The target is the TrpR-like protein YerC-YecD from the Terrabacteria group, possibly a single domain of it: MPDMNEQVDYICDIFSKANNKEDVLSILEDVCTTKELDAIFQRFKIAQMLRDGLTFSKIEELTGISSTTITRVSKCLKNGQGYKKVFNEFDIKIKY

The starting design is an 89-residue minibinder: SSLLEDDLTPKQRAMLFALKTAAVMGMAVKVILKEKAKKKGDGDDDEIDKKAKSFAKDLFKDQLDFYLDEYLNNDDDDDDEEEEEEEEG

Predicted complex (target, then binder):
């Protein structure tokens, strides 16, 4: 069974070739369904909402996303490094 | 029955989604950072590439660490849980 960390490293090398919006869109259309892309975007939107101080109940109202998913995003935001880098290191803000 | 018609178990689907998330967001962050650097007239493409790659690895690892069997799907699940544990009596 392949090592998933090695697979991420390999994929990161591939996406290093995508340096503009057009290349990114072409790759995304080939590897993801529209449903998958929406699910990814929603998770980052939820992470921004959580950073803004919105309650789980309000986030469910605004997005329709289950509390299970909101909990998962909250754990990653609180205990992980990825979402923290987006908001703190890269200073990227997600509009919702 | 419908689970057996897919080639992937729920866990494999969750891991694939985590991999796609890392790839998609790594590319997006890279493009965003390069656009920001270009507007400032101050960019180091090699450092941005390293930051985006490190971010994608961190994002994937976060999802693996918190994405075990308990994170089986992406949001298509109709089964919503209520978060009402504040009053235990």
């Amino acid at each position: 069974m392949p090592d998933m960390n090695e697979q991420v490293d390999y994929i990161c090398d591939i996406f290093s070739k995508a340096n503009n919006k057009e290349d990114v869109l072409s790759i995304l259309e080939d590897v993801c369904t529209t449903k998958e892309l929406d699910a990814i975007f929603q998770r980052f939107k939820i992470a921004q909402m959580l950073r803004d101080g919105l309650t789980f109940s309000k986030i469910e109202e605004l997005t329709g996303i289950s509390s299970t998913t909101i909990t998962r995003v909250s754990k990653c935001l609180k205990n992980g490094q990825g979402y923290k880098k987006v908001f703190n290191e890269f200073d990227i803000k997600i509009k919702y | 029955s419908s689970l057996l018609e897919d080639d992937l178990t729920p866990k494999q689907r969750a891991m694939l989604f985590a991999l796609k998330t890392a790839a998609v967001m790594g590319m997006a962050v890279k493009v965003i950072l390069k656009e920001k650097a270009k507007k400032k007239g101050d960019g180091d493409d090699d450092e941005i590439d390293k930051k985006a790659k490190s971010f994608a690895k961190d994002l994937f690892k976060d999802q693996l660490d918190f994405y075990l069997d308990e994170y089986l799907n992406n949001d298509d699940d109709d089964d919503d849980e209520e978060e009402e544990e504040e009053e235990e009596g």

The site is mostly helical. The binder's two helices meet hydrophobic target side chains, including I11, F15, L28, I40, F44 and F90, bordered by charged ones such as D9, D13, E36 and K85. All structures here are predictions, and each effect is computed from a modelled interface, not measured.

Target residues are marked as such; all other residues and all swaps belong to the binder. Each variant is built on the running best and compared with it.

## Variant 1

What happens with M27L and V29A in the first helix and L64I in the second?

Result: Binding is predicted to weaken greatly, with no reliable pose. M27 had rested against target F15, A18, V24 and I27, and V29 against target F90, while L64 had no steady partner. Alanine may be too short to reach that aromatic ring, though no swap is isolated.

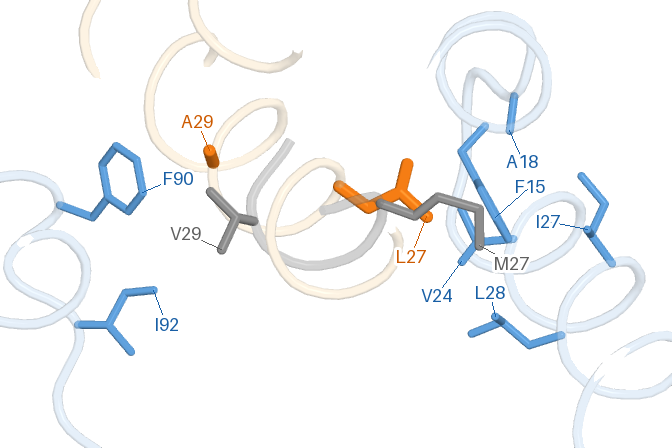
M27L and V29A near target F15, V24 and F90, with old side chains gray, new ones orange and target residues blue. Here and below, any dashes link polar atoms that lie close in one sampled model; a bond that most other predictions lack is treated as absent in the text.

## Variant 2

How do T21F, L33W and D62Q fare?

Result: The variant is expected to be a much weaker binder, and cannot be placed confidently. Large rings may crowd the spots where T21 met target I40 and L33 met target F90. Glutamine might also disturb D62's hydrogen bonds to the backbone of target Q81 and G82.

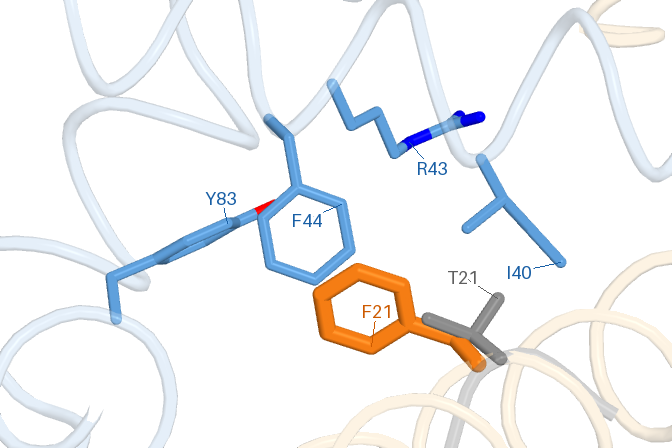
T21F beside target I40, R43 and F44.

## Variant 3

What if M27L is combined with V31L and L64M?

Result: Predicted binding is about the same. L27 keeps target F15 and V24, L31 moves from target N20 to V24, and M64 finds no steady partner. Leucine can evidently serve at 27, which makes V29A or L64I the likelier trouble in variant 1.

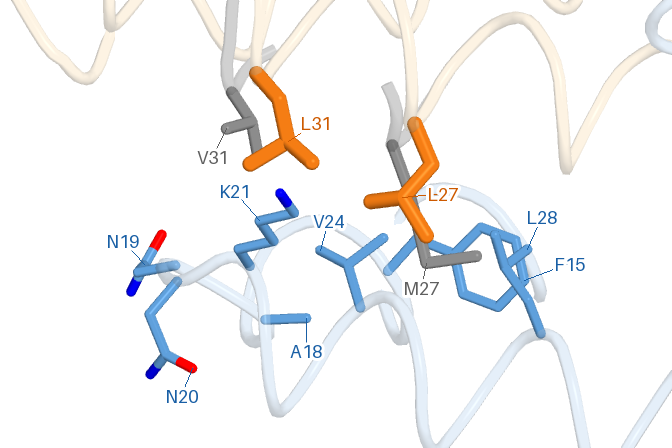
M27L and V31L near target F15, N20 and V24.

## Variant 4

Do L19V, L64R and E83R change anything?

Result: The computed effect is neutral. The shorter V19 keeps target V8 but loses Q7 and I11, while R64 gains a hydrogen bond to target N5. Loop position 83 has no lasting contact with either charge.

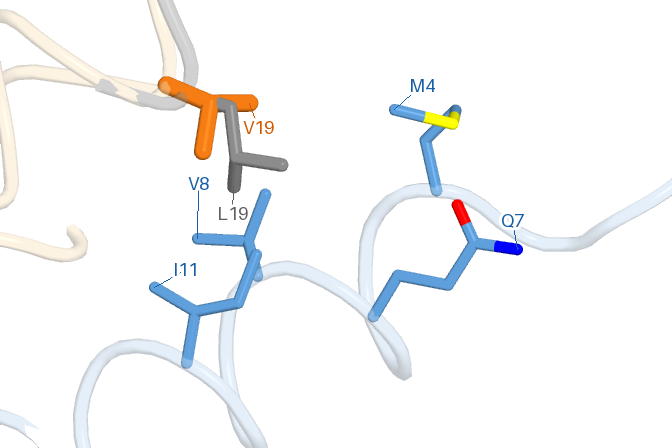
L19V facing target Q7, V8 and I11.

## Variant 5

What follows from M15L, L33M and F55Y?

Result: The set is computed to be strongly unfavorable, leaving no trustworthy pose. M15 had touched target M4, and L33 target F90. F55 had nestled among target F44, G82, K85, V86 and F90, where tyrosine's hydroxyl might lack room or a polar partner.

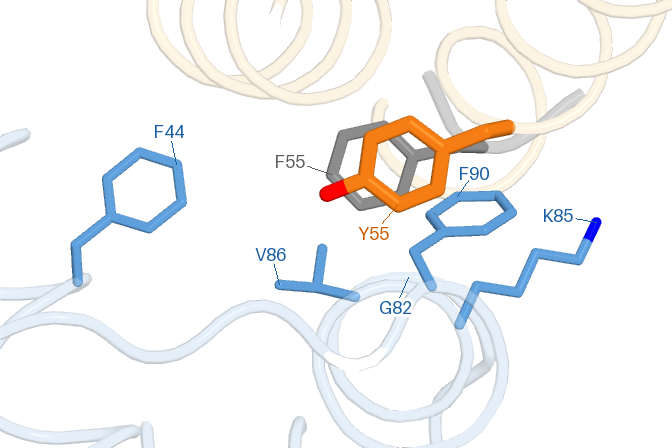
F55Y among target F44, V86 and F90.

## Variant 6

How does the binder respond to M25S, K34Y and F55L?

Result: These swaps are predicted to weaken binding greatly. S25 loses target I40, L55 loses target F44 and K85, and Y34 gives up a hydrogen bond to target N19. L59 also leaves target F44, suggesting that the smaller side chains loosen the hydrophobic packing.

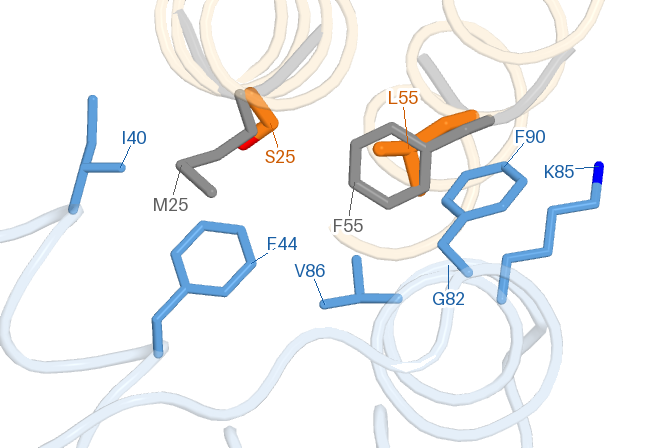
F55L and M25S near target I40, F44 and F90.

## Variant 7

What about K51L, F55A and N74D?

Result: A weaker binder is expected. L51 still meets target F90, and position 74 remains unengaged. A55 retains target K85 and F90 but loses F44, G82 and V86, so the missing ring plausibly leaves a gap.

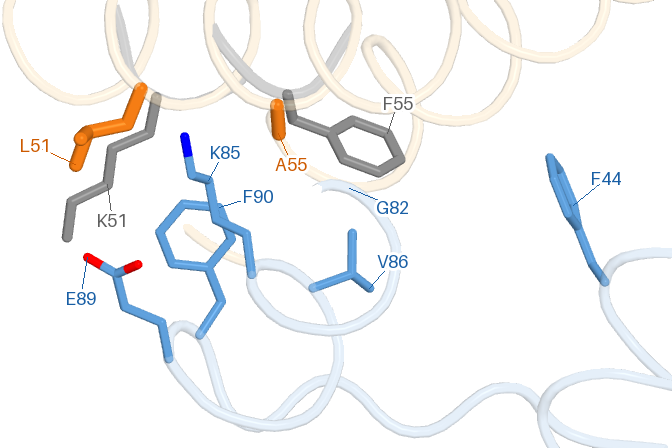
F55A and K51L near target K85, V86 and F90.

## Variant 8

What comes of D62H, Y71G and N73F in the second helix?

Result: Predicted binding weakens sharply, and the pose is uncertain. Of these positions, only 62 had steady contacts. Its aspartate suits the backbone NH groups at the start of a target helix, at Q81 and G82, and histidine probably replaces it poorly. Glycine could also destabilize the binder's own helix.

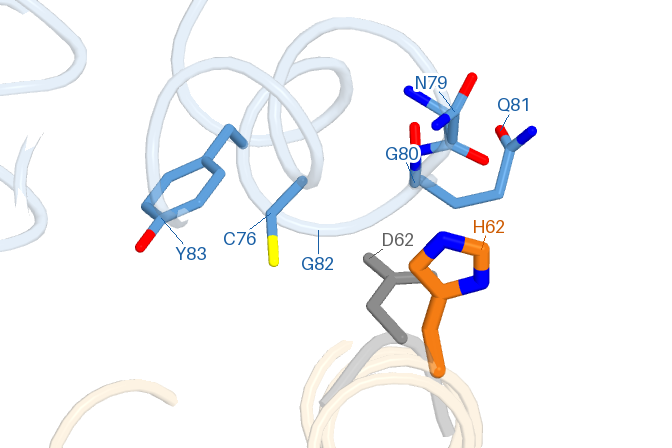
D62H beside target G80, Q81 and G82.

## Variant 9

How do M25F, L59R and F66W play out?

Result: They are computed to be highly unfavorable, with no dependable placement. M25 and L59 had shared target F44, and F66 had touched target C76. Burying arginine's charge would be costly, and either larger ring could crowd its neighbors.

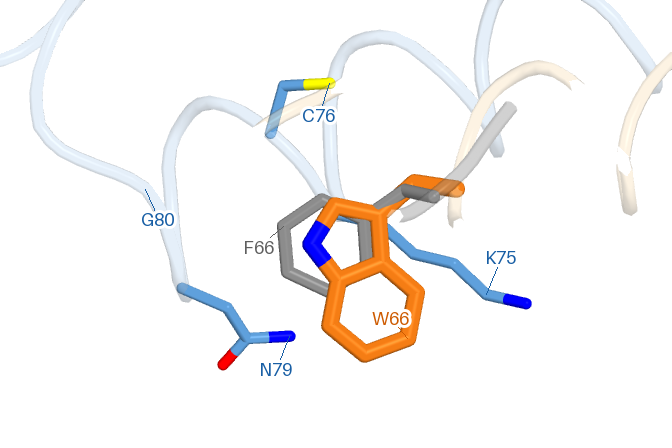
F66W near target K75 and C76, with the variant laid onto the earlier design's pose.

## Variant 10

What is the effect of M25I, L72F and E83D?

Result: The variant is expected to be a far weaker binder. Yet I25 still meets target I40 and F44, and positions 72 and 83 make no steady contact before or after. D58 slips from target Q81 and L59 from target G82, but the contacts do not explain so large a drop.

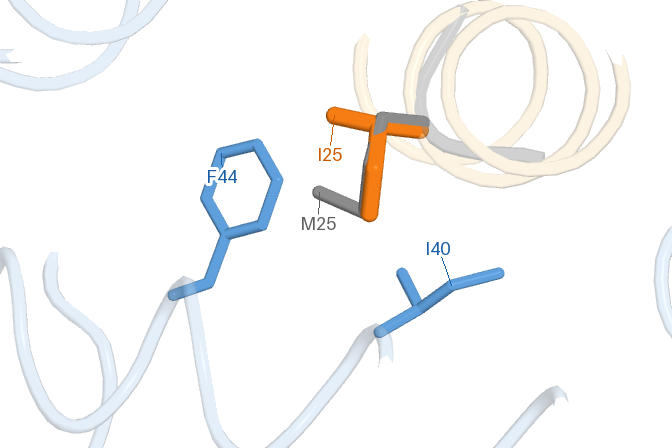
M25I against target I40 and F44.

## Variant 11

Where do A23L, A52V and E70M lead?

Result: They are predicted to strengthen binding, and all are carried into a new running best. Both alanines had only grazed the target. Now L23 reaches target I11, F15 and V31, and V52 presses on target F15, plausibly filling spare hydrophobic space. M70 just brushes target R72, with which D69 gains a salt bridge. The credit belongs to the set.

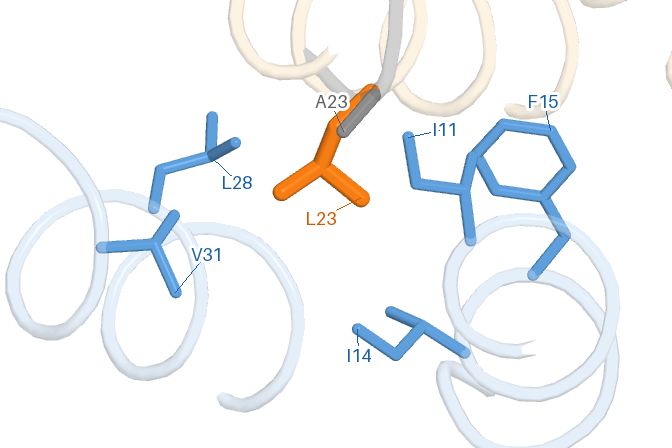
A23L among target I11, F15 and V31.

## Variant 12

What do L23Y, G26I and D80Y do?

Result: The combination is computed to be unfavorable. Y23 keeps target F15 but trades I11 and V31 for L28. I26 gains target F15 and Y80 target E36, while K20 loses its packing against that glutamate. The added bulk may shift the first helix out of its fit.

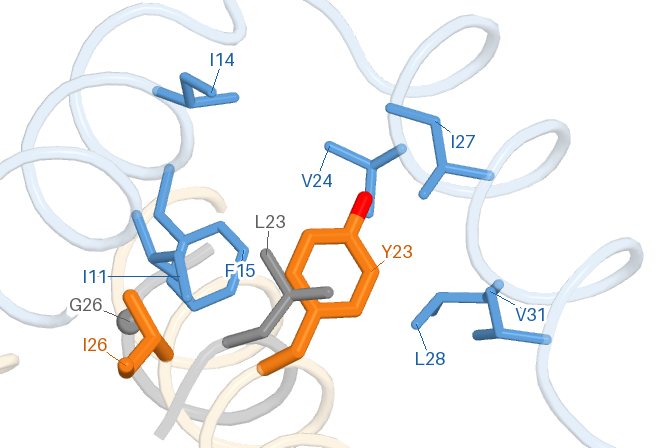
L23Y and G26I around target I11, F15 and L28.

## Variant 13

How do M15F, F55D and D69Y turn out?

Result: Binding is predicted to weaken severely, and no convincing pose emerges. Aspartate puts a charge where F55 met hydrophobic target V86 and F90, a likely penalty. Tyrosine also cannot keep D69's salt bridge to target R72, and F15 adds bulk where methionine met target M4.

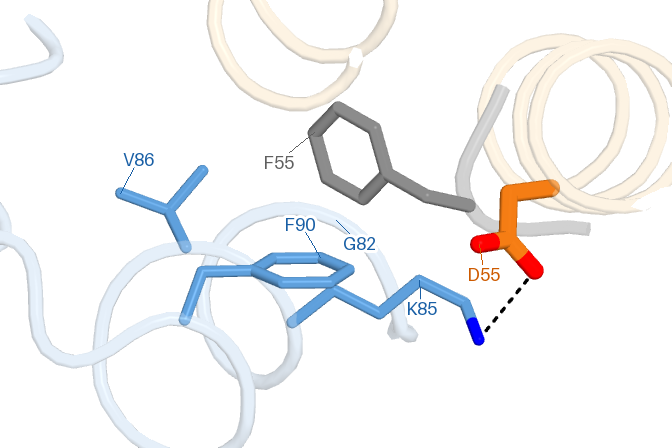
F55D near target K85, V86 and F90.

## Variant 14

What happens with M15Q, L19A and V24A?

Result: Little change in binding is expected. Q15 and A19 both leave target M4, which K61 picks up. A24 keeps target L28 but loses L37, I40 and F41. These lost contacts seem dispensable in this combination.

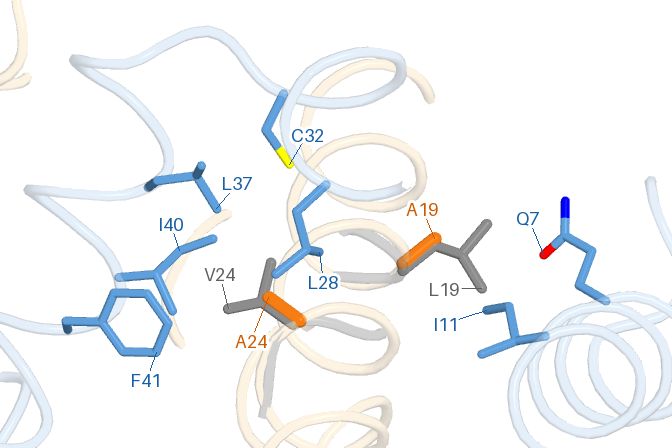
V24A and L19A near target I11, L28 and I40.

## Variant 15

And if L19A comes with D77E and D80Q in the tail?

Result: Computed binding again stays level. A19 only skims target I11, position 77 exchanges contact with target T68 for a hydrogen bond to T69, and Q80 scarcely reaches target E36.

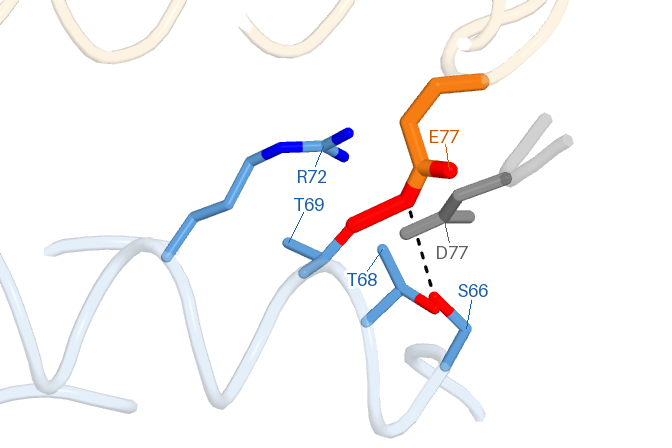
D77E near target T68 and T69.

## Variant 16

Do L4I, F66L and D75E matter?

Result: No clear change is predicted. L66 keeps target R72 and C76, loses R43 and V73, and gains K75. Loop positions 4 and 75 stay unengaged. D69's salt bridge to target R72 disappears, so it appears inessential.

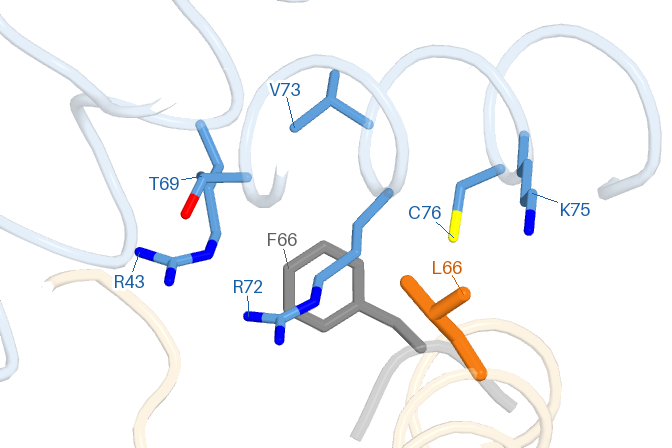
F66L near target R43, R72 and C76.

## Variant 17

How do K20R, D77L and D79N compare?

Result: The variant is expected to bind about equally well. R20 preserves the salt bridge to target E36 but loses the hydrogen bond to target V31's backbone. Positions 77 and 79 let go of target T68, I65 and S66, suggesting that these tail contacts contribute little.

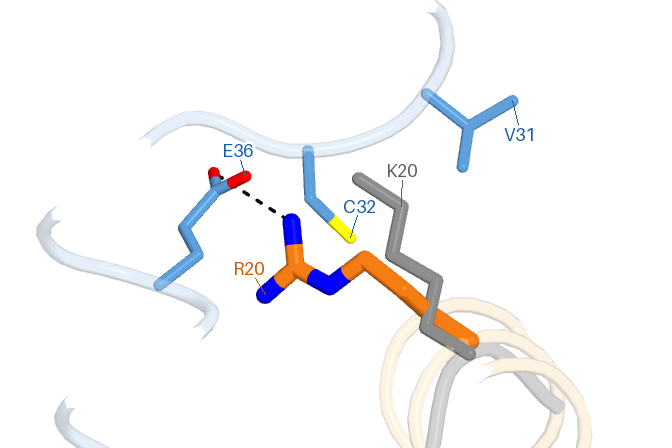
K20R beside target V31, C32 and E36.

## Variant 18

What do A28V, K51R and D58H bring?

Result: Together they are computed to be neutral. V28 reaches target F41, and R51 adds a salt bridge to target E89. H58 still touches target Q81 and K85 but forfeits the salt bridge to the latter. Gains and losses may cancel.

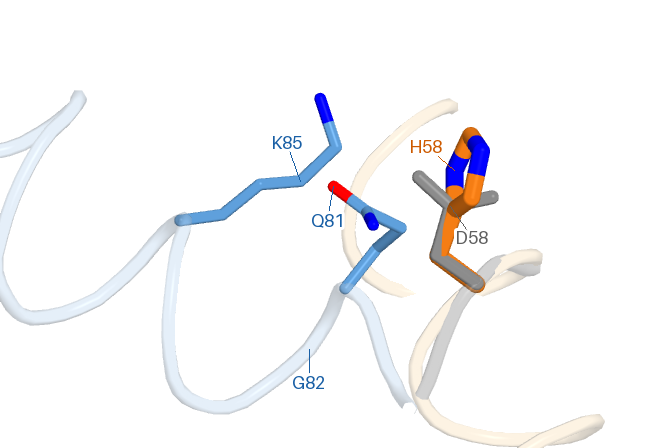
D58H beside target Q81 and K85.

## Variant 19

What is the outcome of M15Q, F17M and D79Q?

Result: The variant is expected to be a stronger binder and becomes the running best. Flexible M17 settles against target E36, which F17 had come to touch only lightly. Q15 leaves target M4, and Q79 loses its hydrogen bonds to target S66. With contacts mostly lost, the gain has no clear explanation.

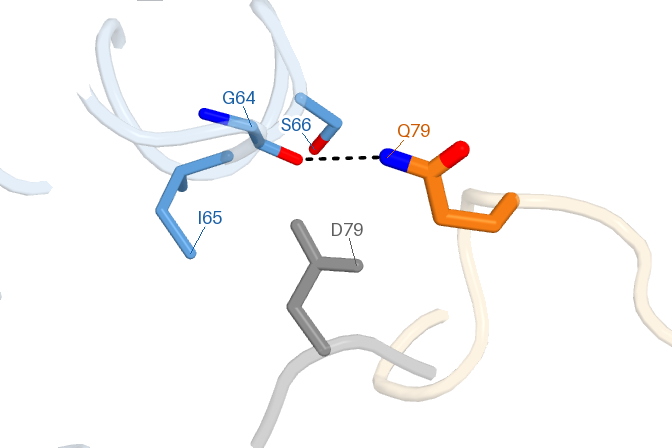
D79Q near target I65 and S66, with the old binder laid onto the new pose.

## The resulting design

The overall best is variant 19, which carries M15Q, F17M, A23L, A52V, E70M and D79Q. It has a confidently modelled interface and is predicted to bind more strongly than the start: SSLLEDDLTPKQRAQLMALKTALVMGMAVKVILKEKAKKKGDGDDDEIDKKVKSFAKDLFKDQLDFYLDMYLNNDDDDQDEEEEEEEEG

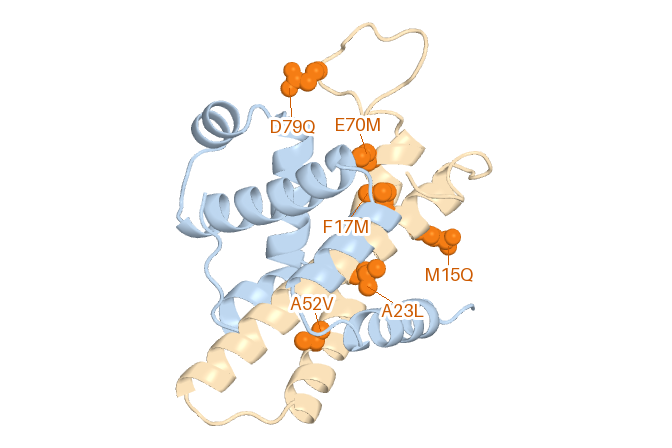
The final complex, with the target pale blue, the binder pale orange and side chains that differ from the start as orange spheres.

## What the target wants

The predictions favor well-fitted hydrophobic side chains around target I11 and F15: leucine at binder position 23 and valine at 52, which arrived together, and methionine or leucine at 27. Across target I40, F44 and F90, they favor keeping M25, L33, F55 and L59. Every variant altering one of these lost ground, though always with other swaps present.

Among polar contacts, the predictions favor D62 against the target backbone at Q81 and G82, and accept lysine or arginine at 20 opposite target E36. Positions 19, 24 and 66 tolerate smaller hydrophobic side chains, and tail positions 77 and 79 can lose their contacts.

The swaps to avoid appear to be charges at 55 or 59, smaller side chains at 25 or 55, and added aromatic bulk at 21, 23, 25 or 33.